Interviewer: What surface does the binder cover?

Designer: A mostly helical face of Na(+)-translocating NADH-quinone reductase subunit F from an unclassified Gilvibacter, along with the chain's first residues and a nearby loop. Two helices of a 94-residue minibinder lie across it. Every structure and binding effect here is computed rather than measured.

Interviewer: The target sequence is: MSNRLDSALNTLYQGFYGGNLHPEDACRCAVGTLTGGWSAWKHFSDFHGSESLNYVGKVHEGLGRRYAGYLPSELLHIEAAFLSGCGYQLPLDHKSARPEDPQDTQVIYNGLLAAIGELCRLDGVPDLVPHTKTLERIFAERQLQTA

The starting binder is: SKEELKYEGHLIIHEFLPEFMELKSEGEVKSKKAFRAVPEFIFNAVNEIKNGDGLTAKELRNRKEEFFKKHNLSDKVKKLIEEKVEQLVAVIER

Each candidate alters the reference, the best design so far. Assess whether F43N, in the binder's second helix, damages binding.

Designer: It does; predicted binding suffers. The phenylalanine rests against target N10, Y13 and Q14, whereas asparagine only grazes the first two. The smaller, polar side chain probably leaves this patch uncovered.

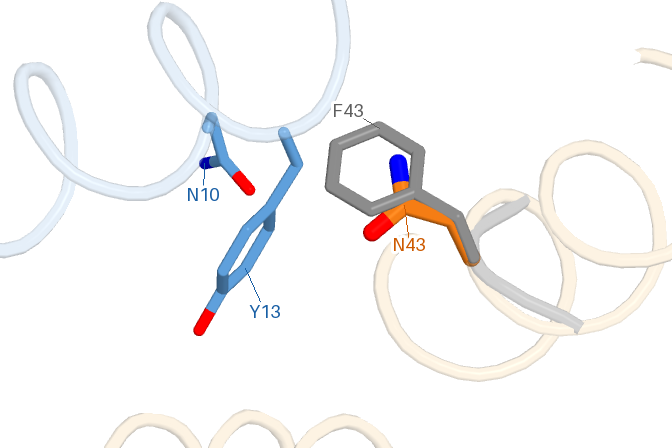
F43N beside target N10 and Y13, with the old side chain gray, the new one orange and target residues blue. Here and below, any dashes link polar atoms that lie close in one sampled model; some don't hold up in repeat predictions, and the text doesn't count them.

Interviewer: Tell me if F35V, on the same helix, compromises binding.

Designer: Yes, severely, in the prediction. The ring lies against target F16 and T105, while valine makes no lasting contact. Binder R36 also loses its hydrogen bond to the backbone of target G18. Being hydrophobic seems insufficient without the reach.

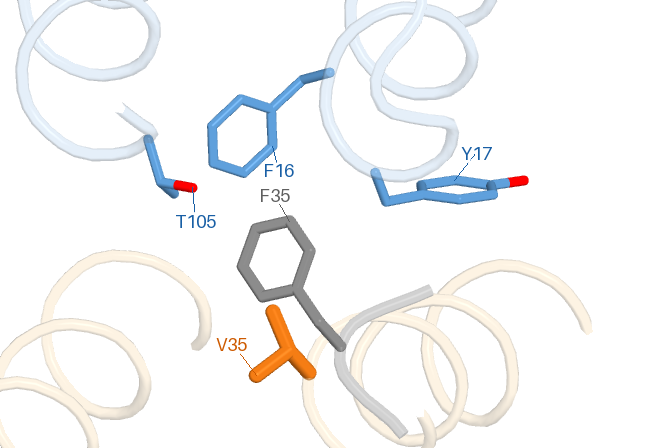
F35V with target F16, Y17 and T105.

Interviewer: Does E40F weaken or strengthen binding?

Designer: It is predicted to weaken it. The glutamate leans on target Y17, and phenylalanine touches both Y17 and Q14. The contacts don't explain why that fares worse.

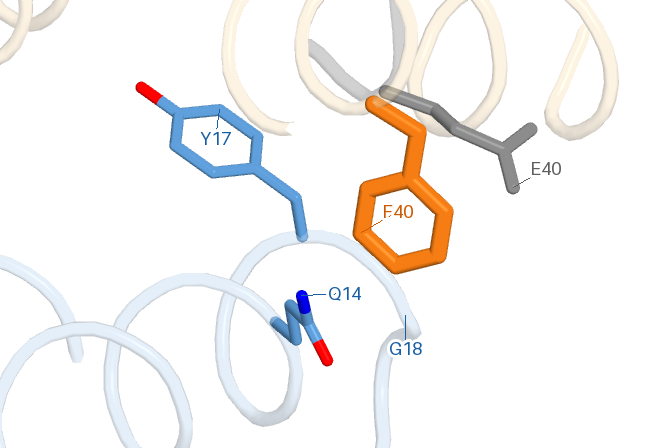
E40F with target Q14, Y17 and G18.

Interviewer: Assess whether E40M damages binding.

Designer: It does; modelled binding suffers badly. Methionine loses the contact with target Y17. Elsewhere, binder E3 loses its hydrogen bond to target M1, and binder M21 leaves target F16. With both hydrophobic replacements faring worse, I infer that this position may suit a charged side chain.

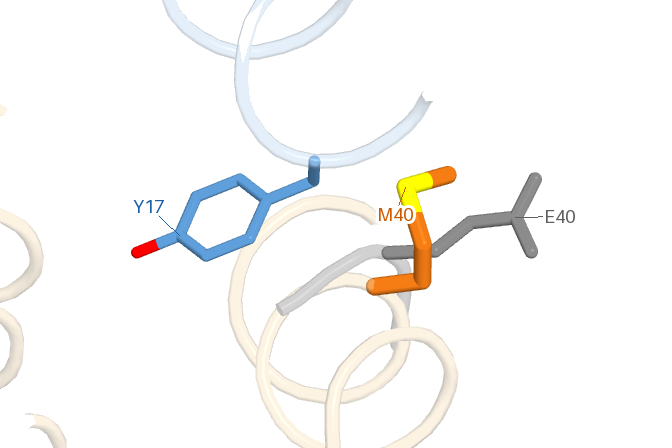
E40M with target Y17.

Interviewer: Tell me if L11F, L17A and E40H together compromise binding.

Designer: Yes, predicted binding is compromised. On the binder's first helix, F11 merely brushes target L128, where leucine brushed H131 and T132, and A17 still meets target Y13 and Y109. Binder H40 loses target Y17, the pose shifts, and binder F43 slips off target N10 and Q14. No single change can be blamed.

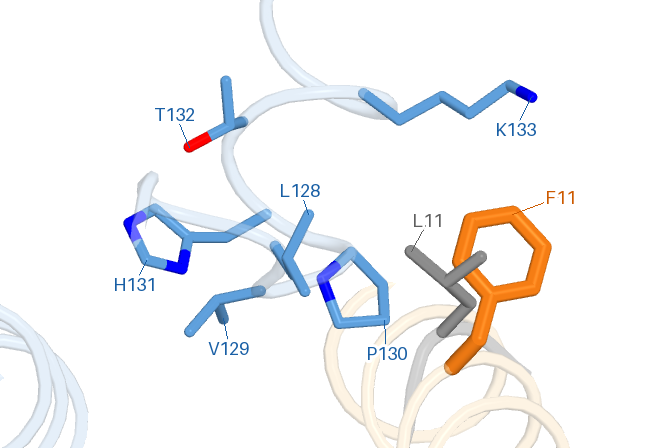
L11F beside the target stretch from L128 to K133.

Interviewer: Does P39I weaken or strengthen binding?

Designer: It strengthens it in the model. Both residues contact target Y17, but isoleucine offers more hydrophobic surface and restores the backbone NH that proline denies the second helix. Either might help. Some contacts go and others appear, including a salt bridge from binder K6 to target D6 and a hydrogen bond from binder R36 to target Y17's backbone. This candidate becomes the reference.

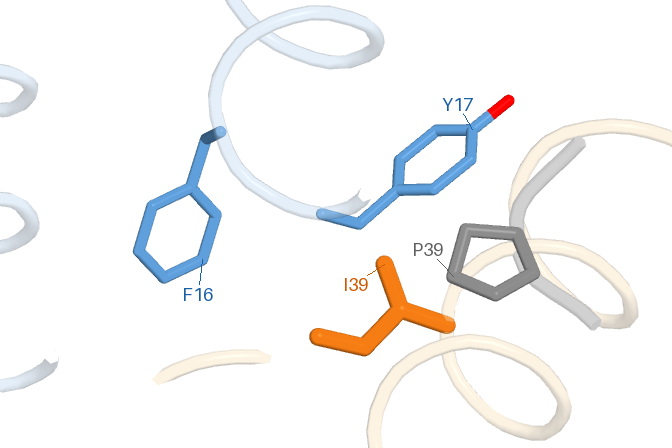
P39I with target F16 and Y17.

Interviewer: Assess whether F43Q damages binding.

Designer: It does; computed binding declines. Glutamine hydrogen-bonds to target N10 and Y17 and still touches Y13, but phenylalanine covers all three plus Q14. The binder's K6 salt bridge and R36 hydrogen bonds also disappear. Taken with F43N, this suggests that an amide is a poor substitute for the broad ring.

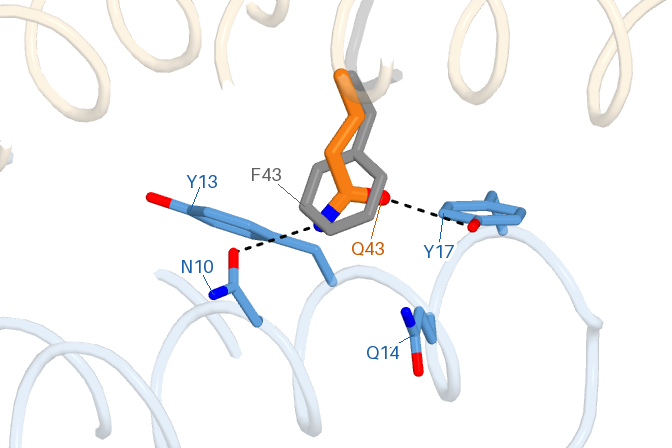
F43Q with target N10, Y13, Q14 and Y17.

Interviewer: Tell me if L11I, I12K and L17G compromise binding.

Designer: Yes, the predicted loss is large. In this reference, binder L11 sits against target L128 and L135, while isoleucine only skims L128. Binder position 12 has no stable contact either way. G17 gives up leucine's contact with target Y109, and binder H10 loses target Y13. Glycine may also loosen the helix, but these effects can't be separated.

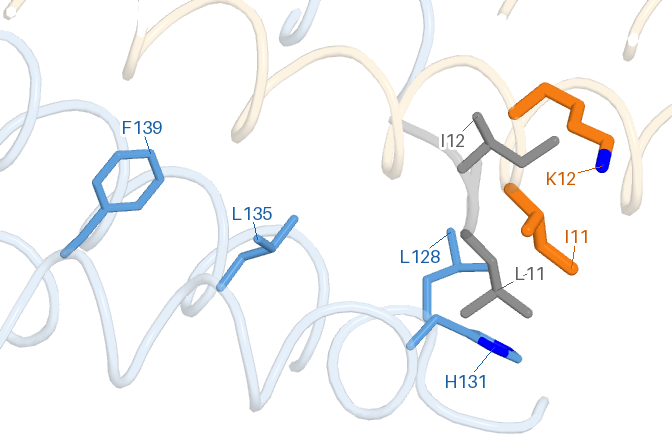
L11I and I12K with target L128, H131, L135 and F139.

Interviewer: Does K6A, early in the first helix, weaken or strengthen binding?

Designer: It weakens predicted binding. Lysine lies along target M1 and forms a salt bridge with target D6. Alanine hardly reaches either, so the lost length and charge probably both matter.

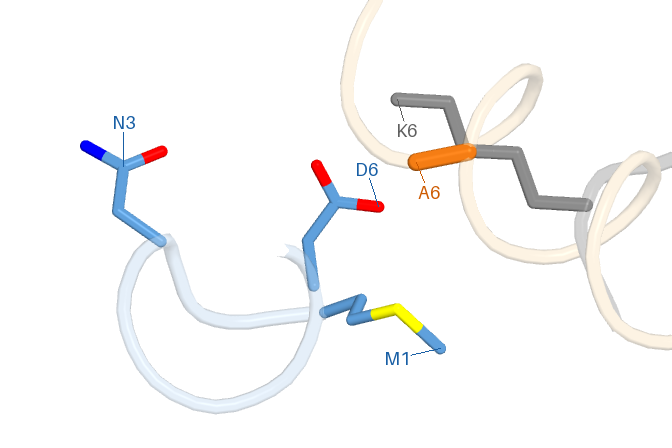
K6A with target M1, N3 and D6.

Interviewer: Assess whether H10V, I13V and K24N damage binding.

Designer: They do; the prediction is far worse, with no reliable placement of the binder. In the reference, binder H10 nestles among target M1, L9, Y13 and L128 and hydrogen-bonds to D6 and Y13. Binder I13 touches target Y13, and binder K24 touches target T105. All three side chains shrink, but I can't say which contacts survive.

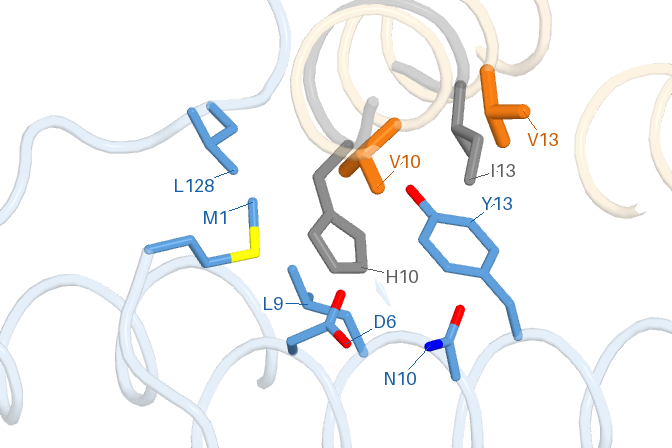
H10V and I13V with target M1, D6, L9, N10, Y13 and L128.

Interviewer: Tell me if H14Q, also in the first helix, compromises binding.

Designer: It doesn't; it strengthens it in the prediction. Glutamine keeps histidine's hydrogen bond to target Y13 and its contact with L128, while giving up packing against Y13 and I116. A flexible amide may fit more comfortably, though the contacts don't establish why. This is the new reference, carrying P39I and H14Q.

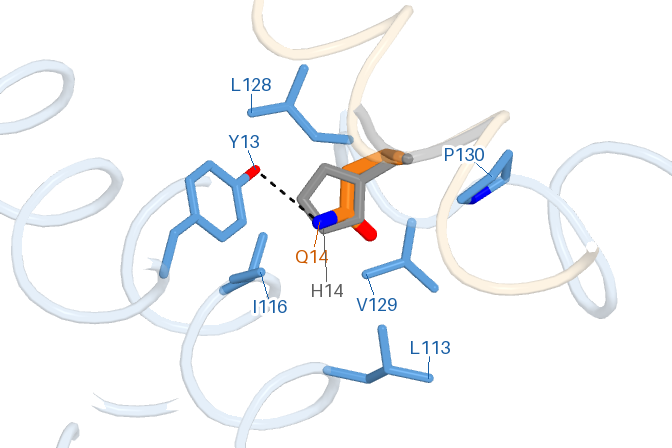
H14Q with target Y13, L113, I116, L128, V129 and P130.

Interviewer: Does I13V alone weaken or strengthen binding?

Designer: Neither; predicted binding is about steady, and the reference stays. Valine touches target Y13 as isoleucine does. That hints that the earlier triple's loss owes more to H10V, K24N or the combination.

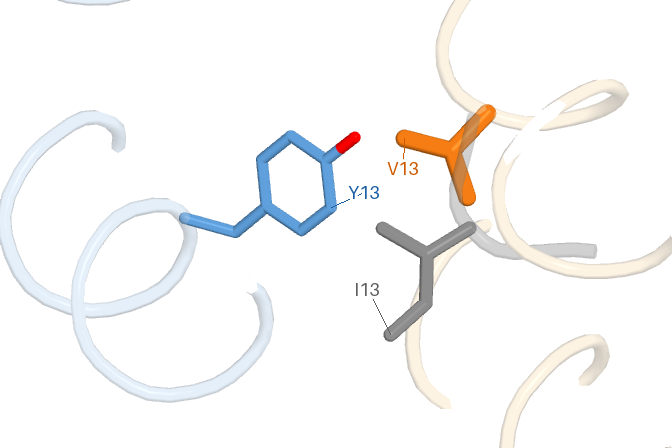
I13V with target Y13.

Interviewer: Assess whether K6F, E40L and N47Y damage binding.

Designer: They do; the modelled outcome is much worse, and the binder's position becomes uncertain. Binder K6 can no longer pair with target D6, binder E40 is replaced beside target Y17, and a bulky ring succeeds binder N47, which just grazes target N10. Earlier single changes make the first two suspect, but this candidate isolates none.

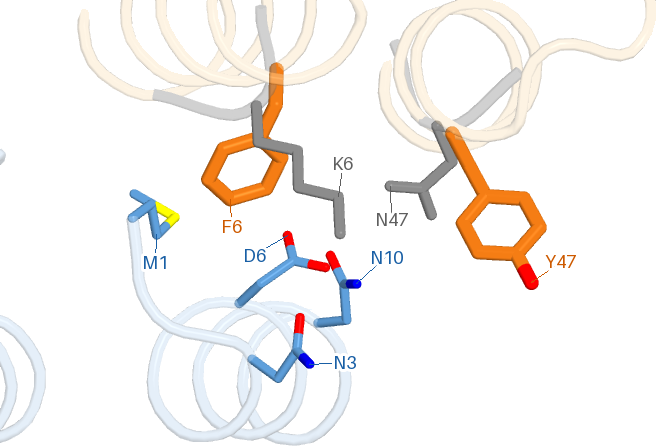
K6F and N47Y, laid onto the reference pose, with target M1, N3, D6 and N10.

Interviewer: Tell me if N47R, on the second helix, compromises binding.

Designer: Yes, computed binding falls. Asparagine's light touch on target N10 gives way to no consistent contact, and binder Y7 loses a hydrogen bond to target P126's backbone. The long, charged side chain apparently finds no partner, though that only partly explains the drop.

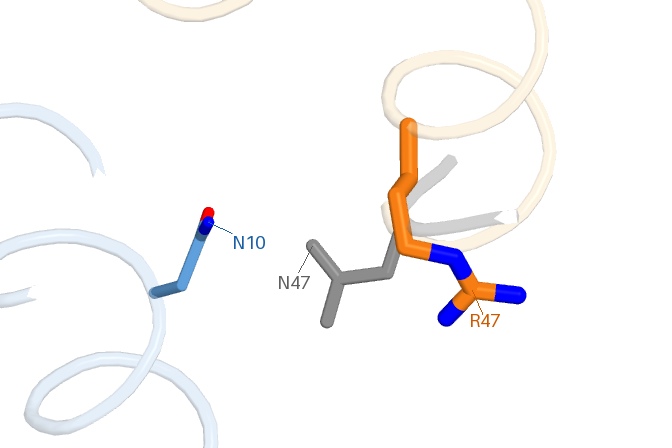
N47R with target N10.

Interviewer: Do G9L, I13F and P18D, all in the first helix, weaken or strengthen binding?

Designer: They strengthen predicted binding. Binder D18 hydrogen-bonds to target Y109 through both side chain and backbone, where proline scarcely met Y109 and P130. Binder F13 keeps the contact with target Y13. Position 9 still makes no steady contact, though replacing glycine and proline may firm up the helix. Binder Q14 also gains a hydrogen bond to target Y109, and binder L17 reaches target F16. The credit belongs to the set, and all three changes enter the reference.

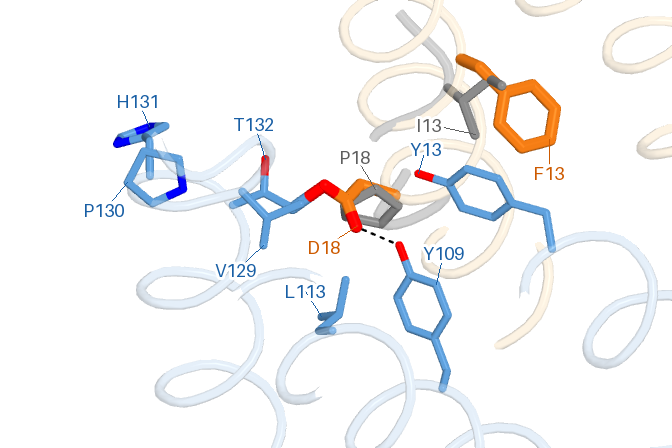
P18D and I13F with target Y13, Y109, L113 and V129 through T132.

Interviewer: Assess whether H10M damages binding.

Designer: It doesn't; predicted binding is roughly stable. Methionine keeps histidine's contacts with target M1, L9 and L128 and adds Y13, but forfeits the hydrogen bond to D6. Extra packing may offset that loss. The reference keeps histidine.

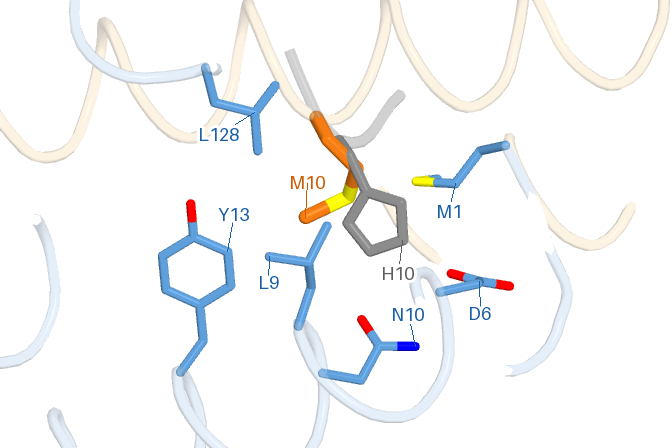
H10M with target M1, D6, L9, N10, Y13 and L128.

Interviewer: Which design comes out best overall?

Designer: The one carrying G9L, I13F, H14Q, P18D and P39I. It is predicted to bind far better than the start, with a confidently modelled interface.

Its sequence is: SKEELKYELHLIFQEFLDEFMELKSEGEVKSKKAFRAVIEFIFNAVNEIKNGDGLTAKELRNRKEEFFKKHNLSDKVKKLIEEKVEQLVAVIER

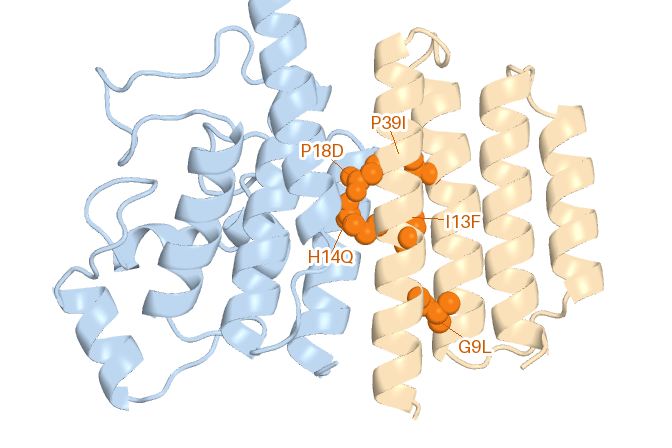
The final complex, with the target pale blue, the binder pale orange and side chains that differ from the start as orange spheres.

Interviewer: What does this target want from a binder?

Designer: The predictions favor broad hydrophobic cover over target Y13, F16 and Y17, with polar partners around it. On the binder's second helix, that means phenylalanine at 35 and 43, and isoleucine rather than proline at 39, with E40 and N47 retained.

On the first helix, they favor lysine at 6 for target D6, histidine or methionine at 10 to fill the space by target L9 and L128, and glutamine at 14 to hydrogen-bond with target Y13 and Y109. Position 13 accepts several hydrophobic sizes. Binder L9, F13 and D18 are supported as a group, and L11 and L17 are worth keeping, although neither is changed alone.

They argue against shrinking the rings at binder positions 35 and 43, trimming K6, making position 40 hydrophobic or putting arginine at 47.